Engineer: The target is a Chloroflexota protein containing a NifU N-terminal domain, a family associated with iron-sulfur cluster assembly. The site spans helices, a strand and nearby loops.

Target sequence: MYSRDVAEHFVNPRNVGTIENADGFGKASGGIRCPEDMAYVWIRVDDDRIVEITHKTLGCPVAIAASSMTCVMAENKTLEEAEGITQVLVIEALGGVPEAKADSIVAVEALRQAIADYRERGGQRSGGEV

Starting nanobody, numbered sequentially rather than by an antibody scheme: QVQLQESGGGLVQPGGSLRLSCAASGSIISDFTVGWYRQAPGKQRELVAAILSEGRIFYADSVKGRFTISRDNAKNTVYLQMNSLKPEDTAVYYCTAYDRGTFKTYWGQGTQVTVSS

Analyst: The site includes the target's N-terminal stretch from Y2 to V16, its K56 to L58 strand, and helical P61 and I64. All structures and binding outcomes here are predictions, with no measurements behind them.

Engineer: What does F103Y in the nanobody's CDR3 do?

Analyst: Predicted affinity falls. F103 lies against target V16, K56, T57 and L58, and with tyrosine the binder cannot be placed reliably. The only addition is a hydroxyl, so this patch may prefer a wholly nonpolar ring.

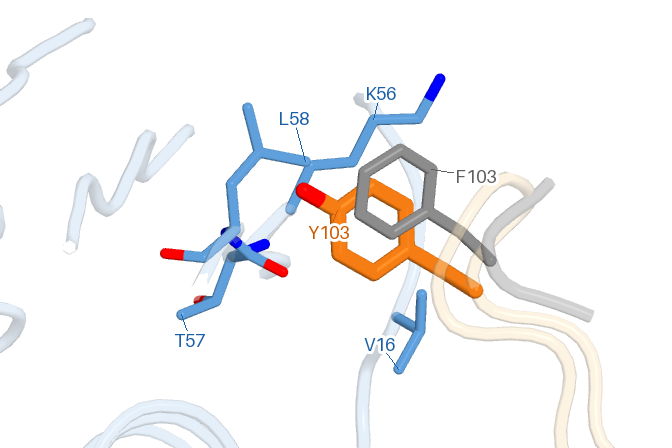
F103Y overlaid on the earlier pose, with the old side chain gray, the new one orange, and target V16, K56, T57 and L58 blue. Dashes in these pictures mark polar contacts in a single prediction; the text goes by what most predictions agree on, which may be fewer bonds.

Engineer: And F58N+Y98V?

Analyst: The pair is predicted to bind more weakly. Binder F58 covers target R4 and A7, while binder Y98 meets target P13 and I64. No dependable pose remains, and losing either broad ring could be responsible.

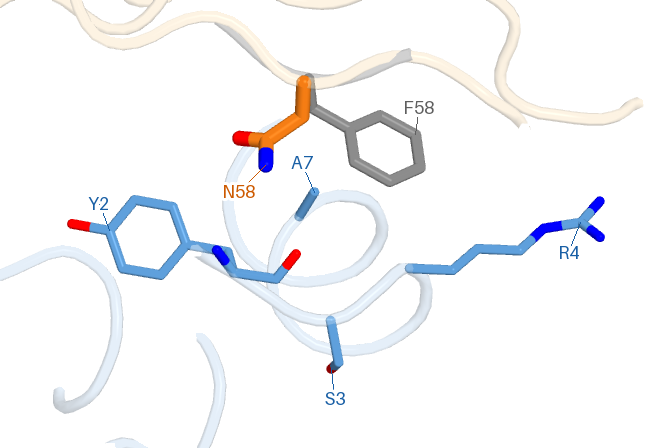
F58N on the earlier pose, beside target Y2, S3, R4 and A7.

Engineer: How does R100F+F103E fare?

Analyst: It lowers predicted affinity and leaves the pose uncertain. Phenylalanine cannot reproduce R100's hydrogen bond to the backbone of target G59, and glutamate puts a charge where F103 supplies nonpolar packing. Their effects cannot be separated.

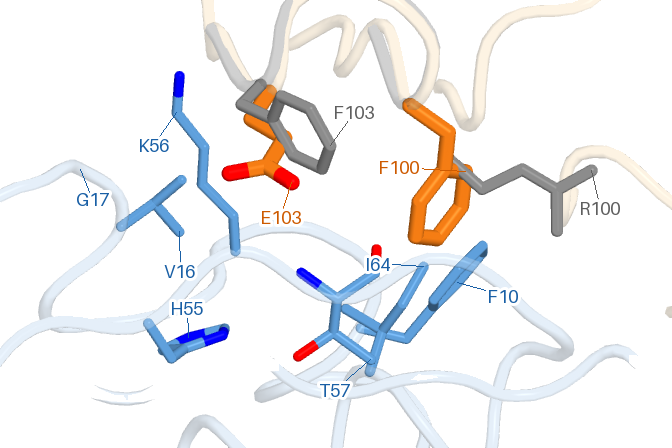
R100F+F103E on the earlier pose, with target F10, V16, K56, T57 and I64.

Engineer: What about F103P?

Analyst: Weaker binding is predicted, with no trustworthy pose. Proline restricts the backbone and probably cannot span target V16 and the strand as phenylalanine does.

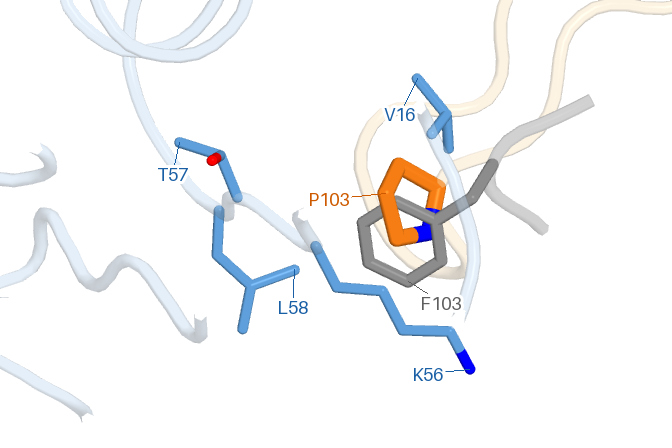
F103P beside target V16, K56, T57 and L58.

Engineer: The next step is I28S+R100T.

Analyst: Predicted affinity rises sharply, making this the current lead. Neither residue at CDR1 position 28 contacts the target consistently. T100 gives up arginine's hydrogen bond to target G59 and only grazes target L58 and I64. The contacts do not explain the gain, and neither mutation can be credited alone.

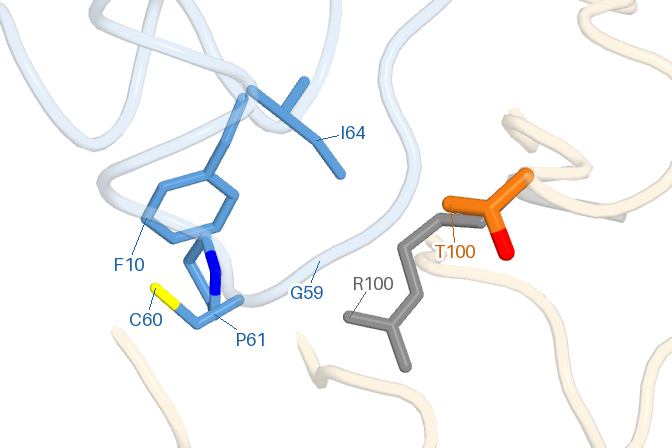
R100T near target F10, G59, C60, P61 and I64.

Engineer: On that background, what comes of G35A+F103L?

Analyst: It is predicted to bind far more weakly, and its placement is unresolved. Binder G35 just brushes target V11, so an added methyl might crowd that spot. Leucine keeps position 103 nonpolar but lacks the flat ring that rests on the target strand.

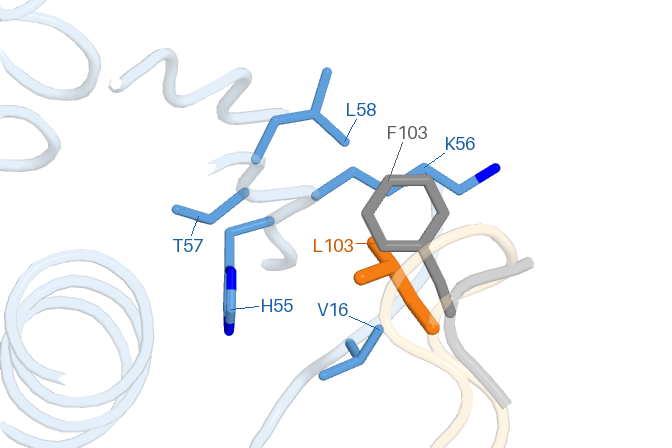
F103L on the earlier pose, facing target V16 and H55 to L58.

Engineer: And L52V+F103Y?

Analyst: Predicted affinity falls steeply, and no reliable pose emerges. Valine shortens the CDR2 side chain that reaches target F10 and P61. Since F103Y is already unfavorable alone, the cost of L52V is unclear.

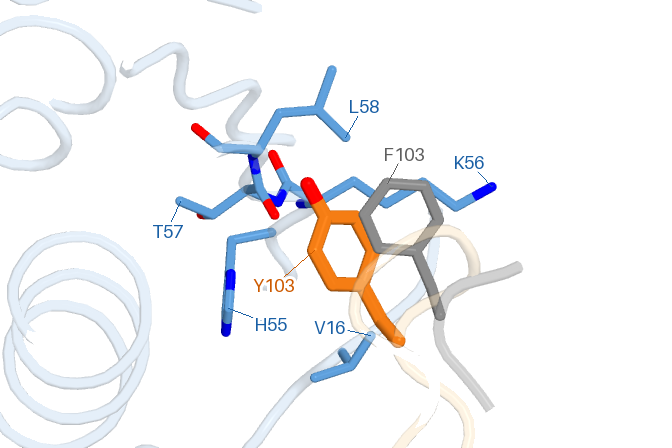
F103Y on the earlier pose, near target V16 and H55 to L58.

Engineer: What happens with G35I+F103D?

Analyst: Much weaker binding is predicted, in a different pose. Binder I35 presses against target F10 and V11, while D103 leaves the strand patch for target C60 and a salt bridge with target K101. New contacts, even a salt bridge, need not make up for losing the old arrangement.

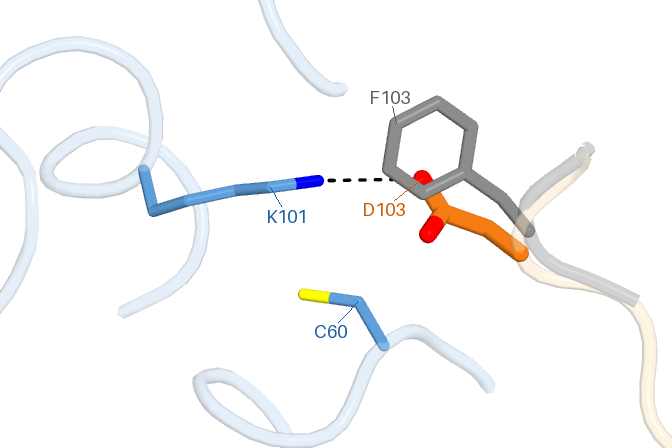
F103D with target C60 and K101, the old binder overlaid on the new pose.

Engineer: How about T33P in CDR1?

Analyst: It is predicted to bind more tightly and joins the current lead. Threonine touches target F10 and V11, whereas proline keeps only F10. Elsewhere, binder L52 gains target Y2 and A7, and framework W107 gains target N12. Proline's rigidity may shape the loop so that neighboring surfaces seat better.

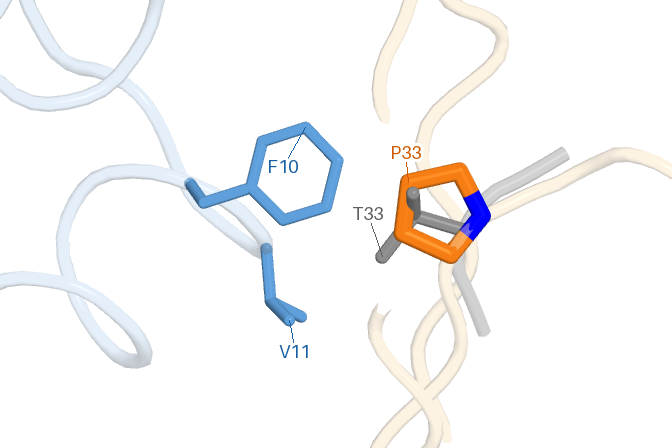
T33P beside target F10 and V11.

Engineer: What does I57T in CDR2 do?

Analyst: Predicted affinity is about level, so I57 stays. Isoleucine only skims target M1 and threonine has no lasting contact, leaving little interface at stake.

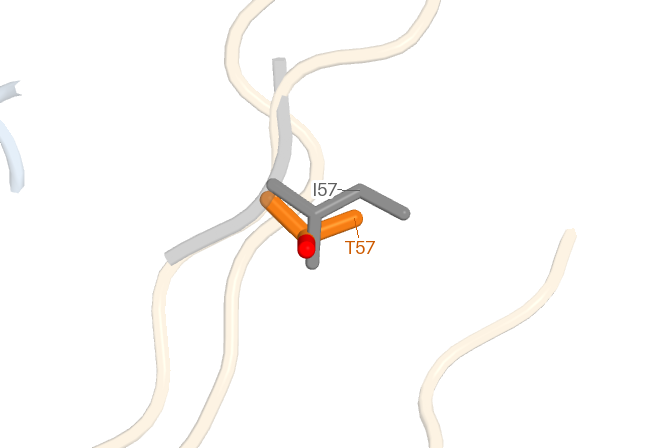
I57T, with no target residue close enough to draw.

Engineer: And L52S+F103L?

Analyst: There is a large fall in predicted affinity, with no credible pose. Small, polar serine replaces a leucine nestled against target Y2, A7 and F10, and the ring at binder 103 disappears too. Two packing patches probably suffer together.

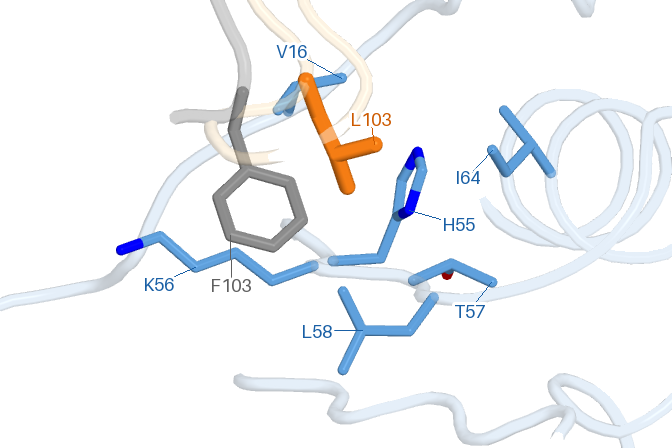
F103L on the earlier pose, with target V16, H55 to L58 and I64.

Engineer: What about G55V?

Analyst: Predicted binding hardly changes, and the mutation is not kept. Neither residue holds a target contact, and framework L47 picking up target E8 brings no evident benefit.

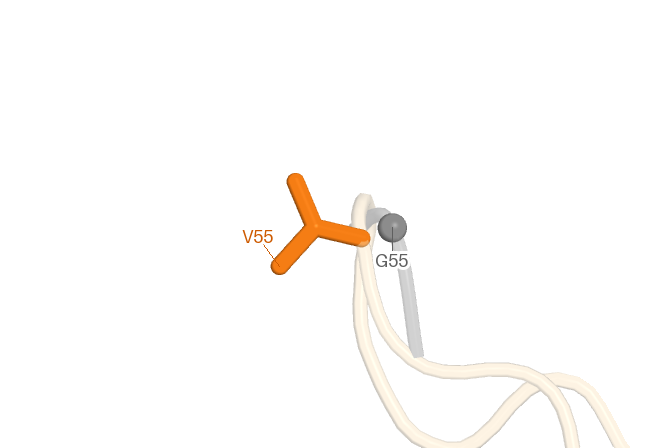
G55V, with no target residue near enough to show.

Engineer: Next is G35Y+R56L.

Analyst: That variant is predicted to bind much more weakly and has no convincing placement. Tyrosine may be too bulky at binder 35, next to target V11. Leucine also replaces the arginine resting on target Y2, so the cause is not isolated.

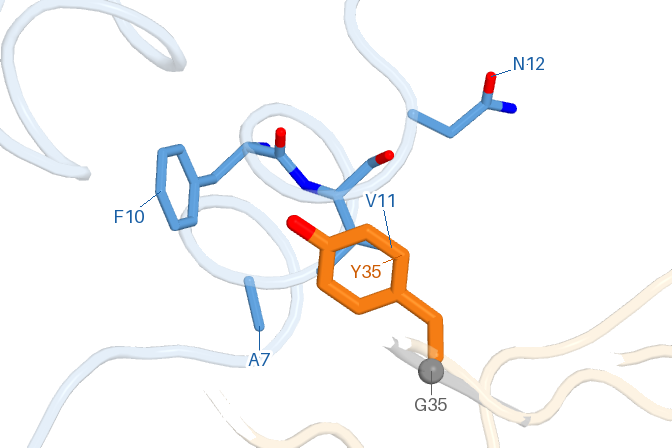
G35Y on the earlier pose, among target A7, F10, V11 and N12.

Engineer: How does S53T do?

Analyst: Predicted affinity holds roughly steady, so S53 remains. Threonine's extra methyl comes with packing against target F10 and P61, where serine has no stable contact. More contact does not automatically improve a design.

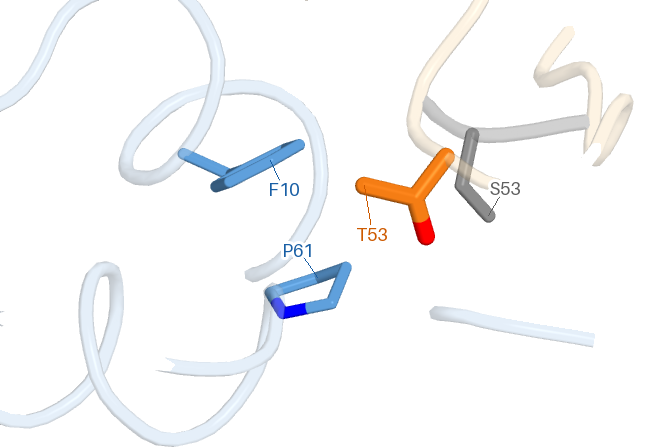
S53T beside target F10 and P61.

Engineer: And R56S+T100R?

Analyst: It is predicted to bind about equally well, and the current lead stands. Binder S56 nearly loses target Y2, while R100 restores the hydrogen bond to target G59 and lies against F10 and I64. Binder L47 also gains target E8. The mutations may offset each other or both matter little, which cautions against crediting the earlier gain to R100T alone.

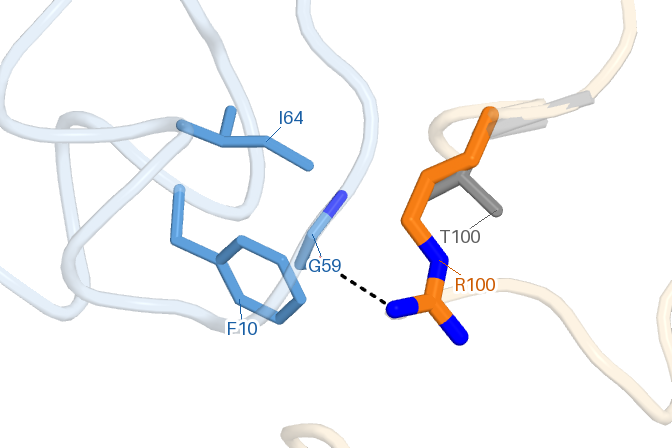
T100R with target F10, G59 and I64.

Engineer: What follows from V34K+Y98G?

Analyst: Predicted affinity falls a long way, and the pose changes. Binder Y98's packing with target P13 and I64 is lost, and K34 and G98 merely brush target V88 and L89, respectively. Position 34 usually points into a nanobody's core, so lysine might also disturb the fold.

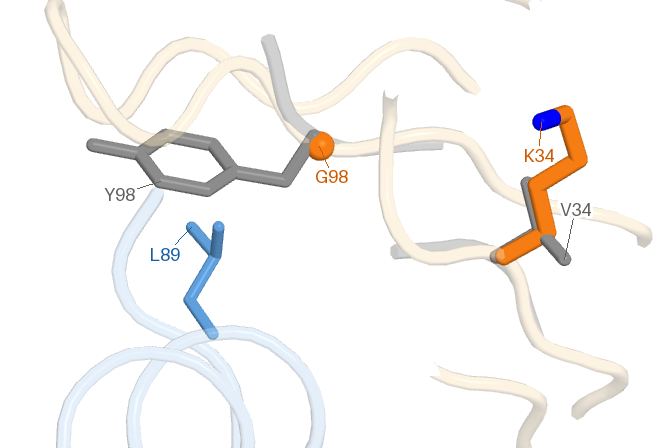
V34K+Y98G with target L89, the old binder overlaid on the new pose.

Engineer: And R56D+T105G?

Analyst: Predicted affinity rises, and both mutations enter the current lead. Binder D56 rests on target Y2 as arginine does, despite the reversed charge. G105 sheds threonine's glancing contacts with target V11, N12 and P13. Altered charge or a freer CDR3 could help, but the contacts do not settle it.

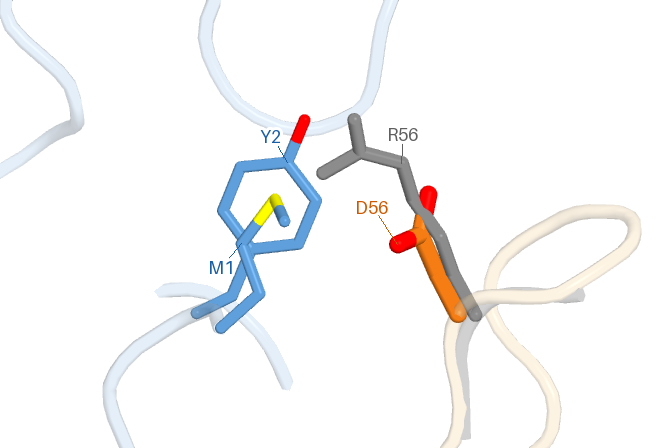
R56D beside target M1 and Y2.

Engineer: Which design is best overall?

Analyst: The one carrying I28S+T33P+R56D+R100T+T105G. It has a confidently modelled interface and is predicted to bind far more tightly than the start.

Its sequence: QVQLQESGGGLVQPGGSLRLSCAASGSSISDFPVGWYRQAPGKQRELVAAILSEGDIFYADSVKGRFTISRDNAKNTVYLQMNSLKPEDTAVYYCTAYDTGTFKGYWGQGTQVTVSS

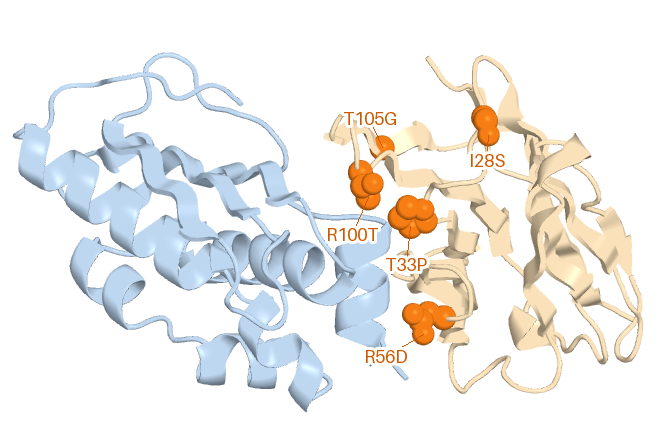
The final complex, with the target pale blue, the binder pale orange and side chains that differ from the start as orange spheres.

Engineer: So what does this target want from a binder?

Analyst: The predictions favor aromatic and aliphatic packing along the target's N-terminal stretch. Binder P33 meets target F10, and binder L47 and L52 together cover target Y2, A7, E8, F10 and V11. Binder F58 lies over target S3, R4 and A7, binder W107 meets target N12, and binder Y37 hydrogen-bonds to target E8. Of the retained mutations, only T33P shows its benefit in isolation.

In CDR3 they favor phenylalanine at 103 against target V16 and the strand, with Y98 on target P13 and T100 on target I64. Binder positions 53, 55 and 57 tolerate the substitutions tried, and 56 can meet target Y2 with either charge.

The predictions argue most clearly against replacing F103. They also discourage enlarging binder G35, putting a charge at 34, or shrinking L52, F58 or Y98, though that evidence comes only from paired mutations.